Our target is a Rieske (2Fe-2S) protein from Sphingomonadales.

Here is its sequence: MIKDAETVKIAVAPLTDIPENGTRTFALHGKSVLVARTPAGVFAIENRCSHALQALEGGKLKGFHIFCPAHGVRFDMRDGSAMGRLTKLPINVWDVEIIDGVIHIGIDVE

And here is the starting antibody Fv, numbered sequentially along each chain: VH: EVQLVESGGGLVQPGGSLRLSCAASGFTLSKHYIHWVRQAPGKGLEWVGWIIQSQGLTDYADSVKGRFTISADTSKNTAYLQMNSLRAEDTAVYYCAREASAFDYWGQGTLVTVSS VL: DIQMTQSPSSLSASVGDRVTITCRASQDIDDIVAWYQQKPGKAPKLLIYSADNLKSGVPSRFSGSGSGTDFTLTISSLQPEDFATYYCQQEYDYPLTFGQGTKVEIK

A model of the two together, with the target as the first chain:
Amino acid sequence: MIKDAETVKIAVAPLTDIPENGTRTFALHGKSVLVARTPAGVFAIENRCSHALQALEGGKLKGFHIFCPAHGVRFDMRDGSAMGRLTKLPINVWDVEIIDGVIHIGIDVE
Amino acid sequence: EVQLVESGGGLVQPGGSLRLSCAASGFTLSKHYIHWVRQAPGKGLEWVGWIIQSQGLTDYADSVKGRFTISADTSKNTAYLQMNSLRAEDTAVYYCAREASAFDYWGQGTLVTVSS
Amino acid sequence: DIQMTQSPSSLSASVGDRVTITCRASQDIDDIVAWYQQKPGKAPKLLIYSADNLKSGVPSRFSGSGSGTDFTLTISSLQPEDFATYYCQQEYDYPLTFGQGTKVEIK
């Protein structure tokens, strides 16, 4: 339960630092944030599958979906929702904005 | 409450241009995927394209690519569909819709008629 | 592109009947299917997302099922207000595509 969370917008990296159809992980305010880049957009998600509790880094990307490497659980990177039947537990996602070619992430801080 | 309201439809000649507006209220438009979907009279639904303004990205169906442009003005919380080189087959009711879990909110639609 | 094929194209049924509409995807799309209801002169309304999740406020007589390539929308007891056209839609990959629609007429 988040009681006093505030959101700050942080400039993280140039968009070009993220491989096309790939990911890069950042440590932001104590969170492991996976940034994914696909033709459907740029997404900032929790780097932890809610089903397997393993890193999502290395998972397959398809549009706005990422597949957990362990059991193939699929998450919608736009809102964190789990798809299919293996879990209903979502993952955290954060707002992404691209300003002058730089990725900004709206991240919760205490 | 979430609302989307389209405007700007009307009668236009082939080869002409028209700009539709999609005014959003009850949410921040620039943070959501906003889609345009059209429906020719008596026909089914056809996806036209989308915008995610906070990332500066758009995509389009092949049938309109190069002729239609989707944009947004965050200060007005409004998306636009600029339609150029219009053809008779572009005649349709044009809806804007917000995507979350599927298209959860739609506007009422605006009719575009392309006829000489 | 992913094609969505609905059947039947139209049907007539009586109040109280169980109505089933099917939708087939041209490839495996997991459970990423939505169903919409559209009444004449109105915008579509979302009924079901992710194949079997009922949107808040939609009557419980509506249900969805399926995964992979075959999906169904069921109306357990048809009501007069259910006269409409129903569309399935895949949200698995762009371009997003809709089925051609199923017109339900009440007799």

Every structure and binding effect we discuss is inferred by computation, and none has been observed in an experiment.

We begin with a mutant carrying heavy A to L at position 102 and light D to S at position 31, and predicted binding is greatly enhanced. Heavy 102, in CDR-H3, makes no lasting contact with either side chain. Light 31, in CDR-L1, gives up a salt bridge to the target's R74 and a hydrogen bond to its G84 backbone. Meanwhile heavy A100 and S101 settle against target D79 and D76, and heavy W50 against F64. Perhaps CDR-H3 seats better, though we cannot credit either change alone. This mutant becomes the parent, the design we build on and compare against.

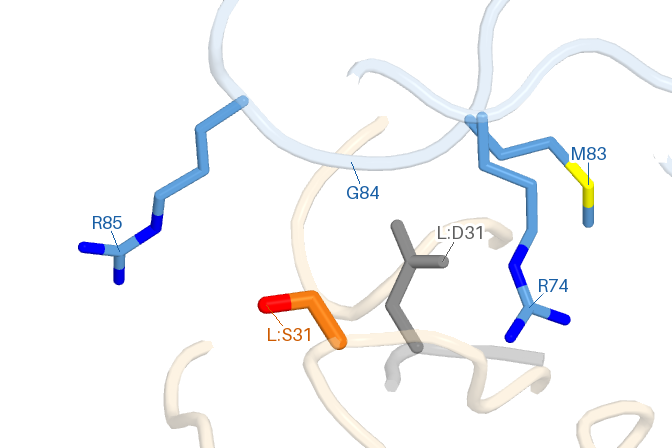
Light D to S at position 31 beside target R74, G84 and R85, with the old side chain gray, the new one orange and the target blue. The close-ups each come from a single predicted structure, whose polar contacts are dashed; some don't hold up in repeat predictions, and the text doesn't count them.

Now take light S to M at position 50, in CDR-L2. The computed verdict is inconsequential. Serine only grazes target residues A82 to G84, while the longer, nonpolar methionine rests against M83. Light D30 also gains contacts, but heavy E99 stops packing against target R78, so the gains and losses may cancel. We keep the parent.

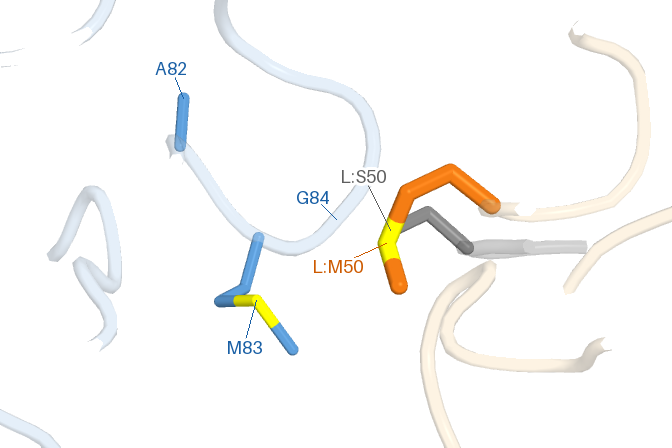
Light S to M at position 50, with target A82, M83 and G84.

If we changed light D to R at position 93, binding would probably be severely compromised. This CDR-L3 aspartate lies against the target's K62 and forms a salt bridge with it. Arginine finds no stable partner, and heavy A100 loses its hold on target R78 and D79. The likely trouble is that we have put a positive charge where a negative one faced a lysine. The parent stays.

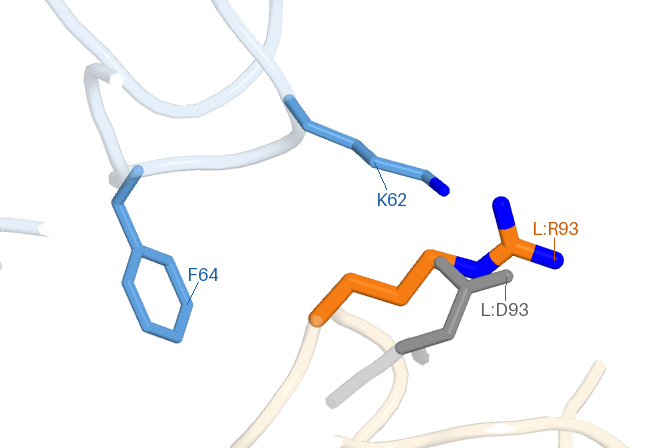
Light D to R at position 93, with target K62 and F64.

Next door is light Y to I at position 92, which our model suggests hinders recognition of the target. The tyrosine lies against target R74, whereas isoleucine leans on K62, and the salt bridge from light D93 to that lysine disappears. The branched side chain may unsettle its neighbors, so we leave it behind.

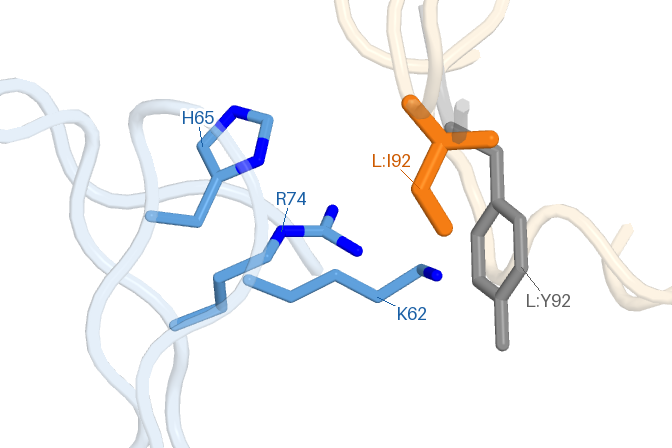
Light Y to I at position 92, with target K62, H65 and R74.

With heavy E to D at position 99, in CDR-H3, predicted binding is diminished. Glutamate both packs against the target's R78 and pairs with its charge. Aspartate, one carbon shorter, keeps only the salt bridge, and heavy A100 and S101 lose contacts with target D79. Charge alone, it seems, is not enough here, and the parent stands.

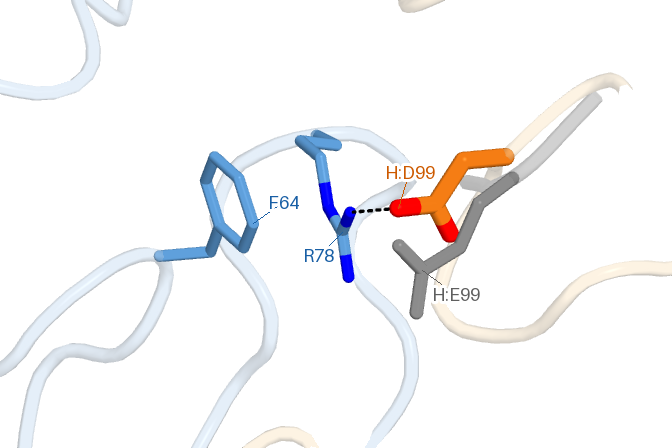
Heavy E to D at position 99, with target F64 and R78.

Consider heavy K to E at position 31 together with light Y to K at position 92. The computed verdict is strongly detrimental. In the parent, heavy K31 of CDR-H1 forms a salt bridge with target D95, and light Y92 rests on R74. The mutant cannot be placed reliably, so we have no new contacts to read. An acid facing D95 is a plausible culprit, but the pair cannot prove it. We discard both changes.

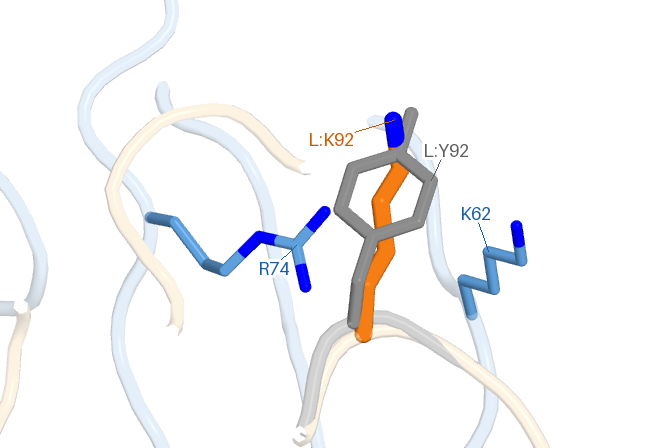
Light Y to K at position 92, laid onto the parent's pose, with target K62 and R74.

Were we to combine heavy Y to E at position 33 with light Y to N at position 94, binding would probably suffer badly. Heavy Y33, in CDR-H1, hydrogen bonds to the target's A40 backbone and packs against F43, F64 and R78. Light Y94, in CDR-L3, also touches F64. No trustworthy pose emerges, and we might infer that smaller polar side chains cannot cover this aromatic patch. We stay with the parent.

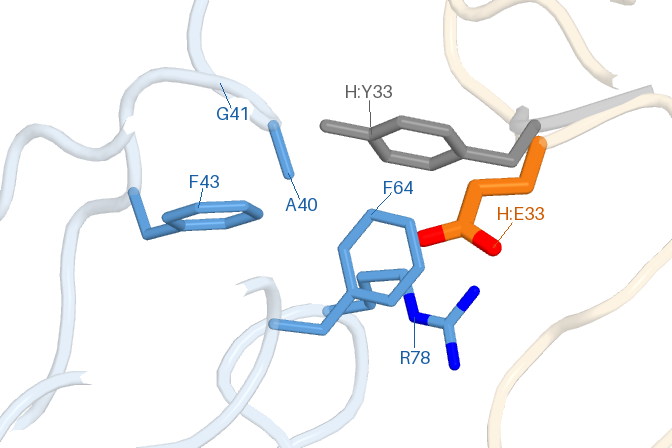
Heavy Y to E at position 33, laid onto the parent's pose, with target A40, F43, F64 and R78.

What about heavy Y to F at position 33, with light Y to L at position 92? Our model suggests that this greatly hinders recognition. Again the pose is uncertain. Phenylalanine keeps the ring but lacks the hydroxyl that presumably bonds to the target's A40 backbone, while leucine removes the ring that lay on R74. Either loss could matter, and neither change is kept.

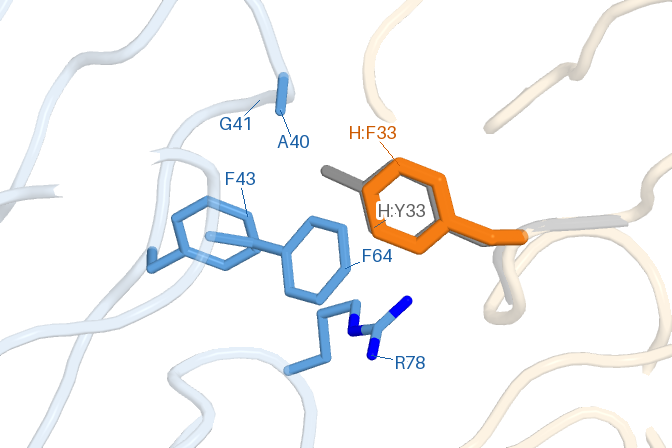
Heavy Y to F at position 33, with target A40, F43, F64 and R78.

Back in CDR-H3, we change heavy A to N at position 100 and heavy S to R at position 101, and predicted binding is diminished. Asparagine loses the alanine's contacts with target R78 and D79. Arginine leaves D76, but forms a salt bridge with D79, hydrogen bonds to R78 and S81, and reaches M83. That sounds attractive, yet heavy Y33 and W50 both come away from target F64. The larger residues may cost packing elsewhere, and the parent remains.

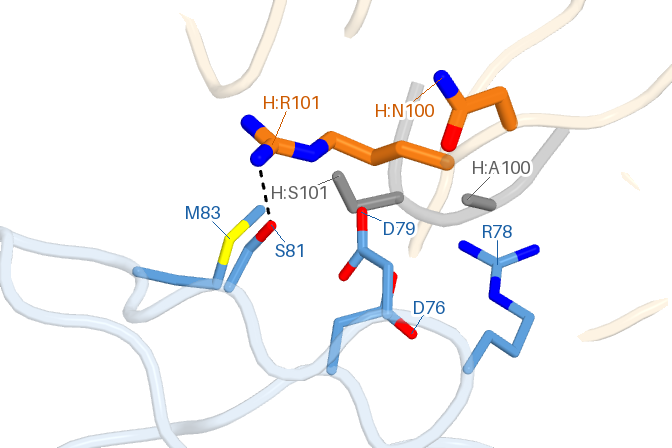
Heavy A to N at position 100 and S to R at position 101, with target D76, R78, D79, S81 and M83.

For heavy Q to A at position 55 with heavy S to Y at position 101, the computed verdict is highly detrimental. Heavy Q55, in CDR-H2, hydrogen bonds to the target's V42 backbone and packs against V42 and I98. Heavy S101 fits among target D76, D79 and S81. The mutant has no dependable pose. Alanine cannot supply the glutamine's hydrogen bond, and tyrosine may be too bulky for the serine's place. We set it aside.

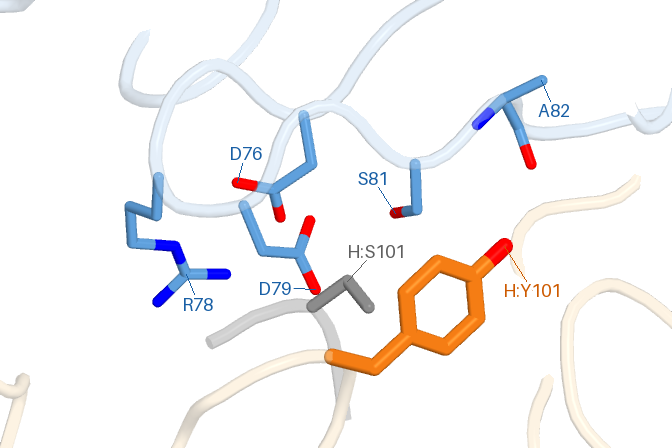
Heavy S to Y at position 101, laid onto the parent's pose, with target D76, D79 and S81.

If we paired heavy H to R at position 35 with light Y to K at position 92, binding would probably be about unchanged. Heavy H35 only brushes target R78, and arginine makes no persistent contact. The lysine leaves target R74 and sits near the like charge of K62. Elsewhere, heavy S54 and L102 gain hydrogen bonds while heavy A100 and S101 lose some. We keep the parent, but notice that light 92 can do without its ring in this setting. That casts more suspicion on the heavy 31 and 33 changes in the earlier pairs.

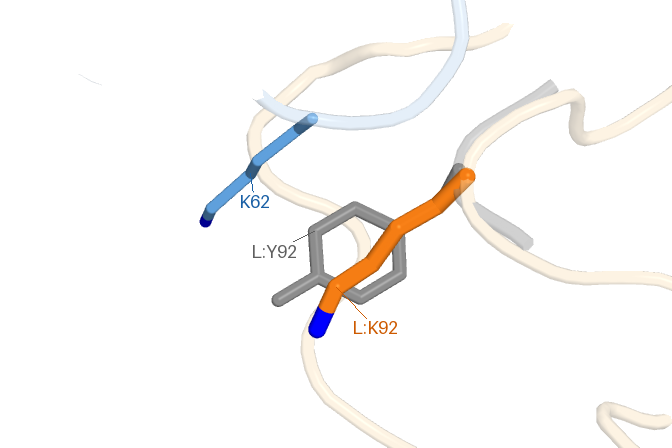
Light Y to K at position 92 near target K62, with the parent laid onto the mutant's pose.

Now we change heavy S to I at position 54 and heavy Q to W at position 55, which our model suggests sharply hinders recognition. In the parent, heavy S54 makes a backbone-to-backbone hydrogen bond with the target's I98 strand, and heavy Q55 bonds to the V42 backbone. The mutant's placement is unreliable. Such bonds need a close approach, which these bulky residues may prevent. The parent stays.

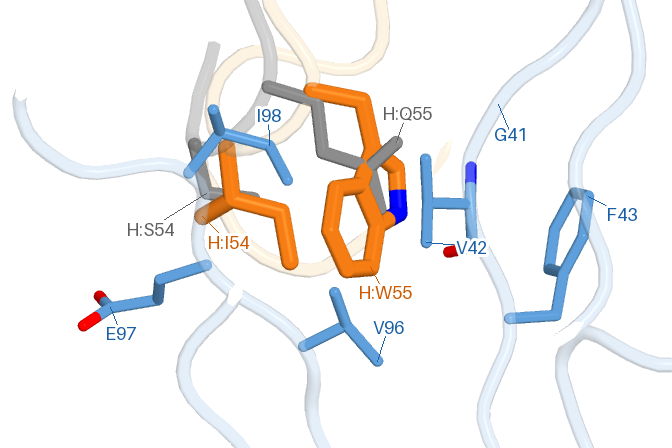
Heavy S to I at position 54 and Q to W at position 55, laid onto the parent's pose, with target V42, V96, E97 and I98.

With heavy S to D at position 101 and light E to Q at position 91, predicted binding is greatly diminished. The serine's hydrogen bonds to target D79 and S81 give way to an acid near the like charge of D79. In CDR-L3, glutamine escapes the glutamate's awkward closeness to target D76, but loses the salt bridge to R78 and only skims F64 and H65. Both changes plausibly spoil the charge pattern, and neither goes forward.

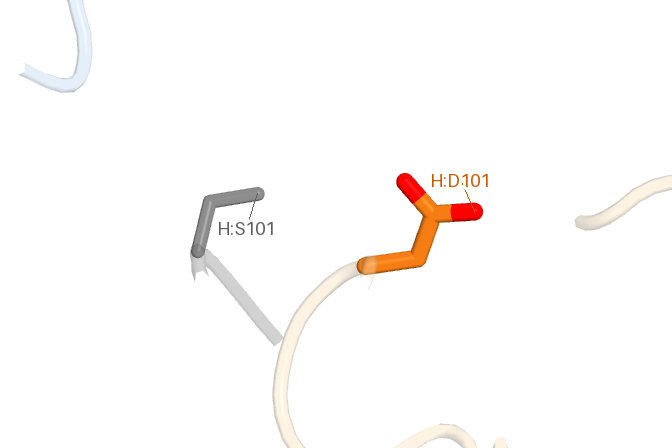
Heavy S to D at position 101, with the parent laid onto the mutant's pose and no target residue near enough to draw.

Let us try heavy E to I at position 99. The computed verdict is beneficial. The salt bridge and packing against target R78 go, replaced by a backbone hydrogen bond to that residue. Heavy A100 now packs against R78, and heavy S54 adds contacts with target V96 and E97. Recall that aspartate kept the charge and fared worse. How this position shapes the loop may therefore matter more than its salt bridge. This mutant is our new parent.

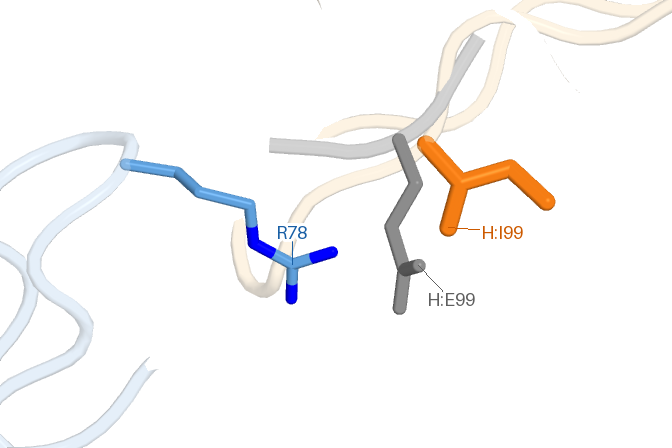
Heavy E to I at position 99, with target R78.

If we made heavy H to E at position 35 and heavy Q to Y at position 55, binding would probably be heavily compromised. We get no convincing pose. The histidine was barely in reach of target R78, whereas the glutamine held V42 and I98. Losing the glutamine is a reasonable suspect, although a new acid at heavy 35 could also contribute. We keep the parent.

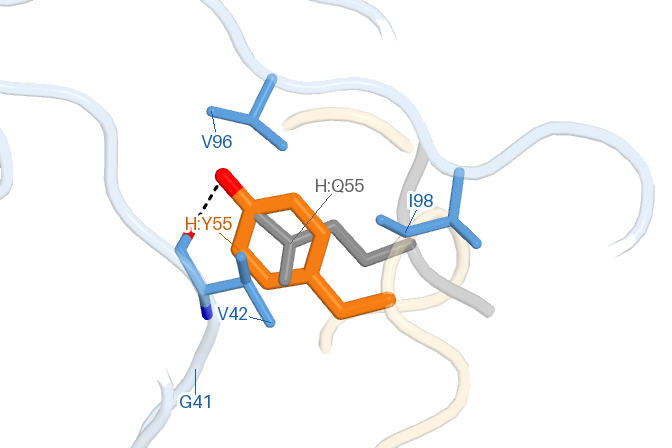
Heavy Q to Y at position 55, with target G41, V42, V96 and I98.

Next come heavy Y to K at position 33 and light D to T at position 52, and our model suggests they strongly hinder recognition. Light 52, in CDR-L2, has no regular contact before or after. At heavy 33, lysine retains none of the tyrosine's contacts with target A40, F43, F64 and R78. That makes the missing tyrosine the likelier cause, and the parent stands.

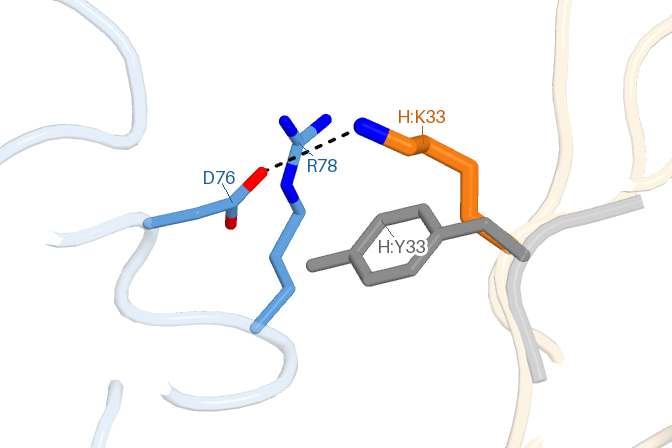
Heavy Y to K at position 33, with target D76 and R78 and the parent laid onto the mutant's pose.

With light N to S at position 53 and light P to R at position 95, predicted binding is enhanced. In CDR-L2, the asparagine's hydrogen bond to the target's G84 backbone is lost, and serine just grazes K88. Light 95 has no sustained contact either way, but its neighbor, light Y94, gains packing against target T38 and P39. Light D93 lets go of target K62, and heavy I99 of R78. Removing proline may let CDR-L3 resettle, though the contacts do not clearly explain the gain. We carry both changes forward.

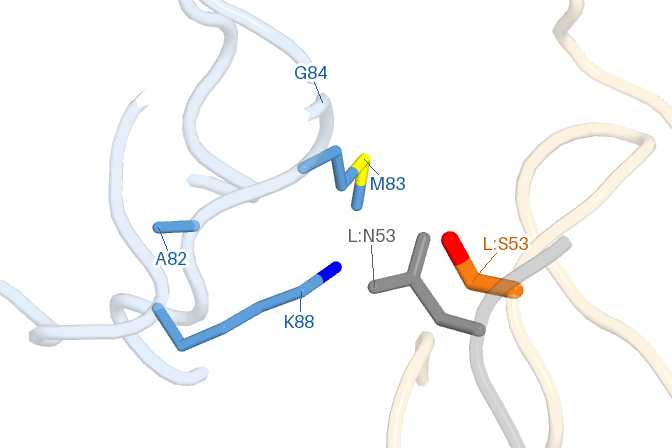
Light N to S at position 53, with target A82, M83, G84 and K88.

That mutant is our best design, predicted to bind far better than the start, with a confidently modelled interface. It carries heavy I99 and L102, and light S31, S53 and R95.

Here is its sequence: VH: EVQLVESGGGLVQPGGSLRLSCAASGFTLSKHYIHWVRQAPGKGLEWVGWIIQSQGLTDYADSVKGRFTISADTSKNTAYLQMNSLRAEDTAVYYCARIASLFDYWGQGTLVTVSS VL: DIQMTQSPSSLSASVGDRVTITCRASQDIDSIVAWYQQKPGKAPKLLIYSADSLKSGVPSRFSGSGSGTDFTLTISSLQPEDFATYYCQQEYDYRLTFGQGTKVEIK

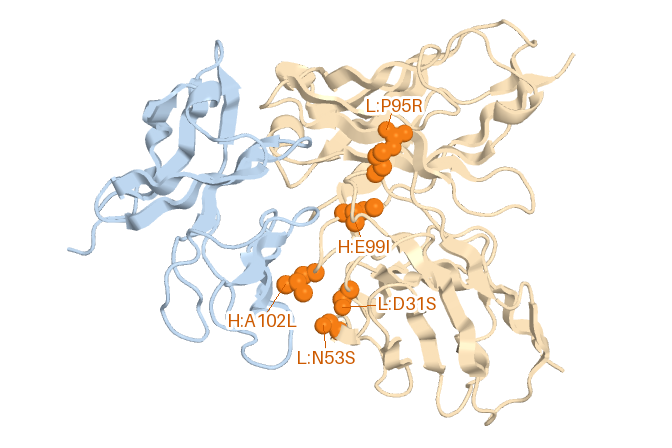
The whole final complex, with the target pale blue, the binder pale orange and the side chains that differ from the start as orange spheres.

So what does this target want? The predictions favor aromatic cover over its A40, F43 and F64, with tyrosines at heavy 33 and light 94, supported by heavy W50. Along the target's V42 and V96 to I98, they favor a small serine at heavy 54 and a hydrogen-bonding glutamine at heavy 55. Every mutant that replaced heavy Y33 or Q55 fared far worse, though each carried a second change.

Around the target's D76, R78 and D79, they favor small residues at heavy 100 and 101, flanked by nonpolar ones at heavy 99 and 102, which seem to act largely by positioning the loop. For charge, they favor lysine at heavy 31 facing target D95, glutamate at light 91 facing R78, and an acid within reach of K62, a role that light D30 fills in the final design.

The predictions argue against bulk at heavy 54, 55 and 101, an acid at heavy 31 or 101, arginine at light 93 and isoleucine at light 92. They also caution us against prizing every salt bridge, because each step that improved predicted binding gave one up.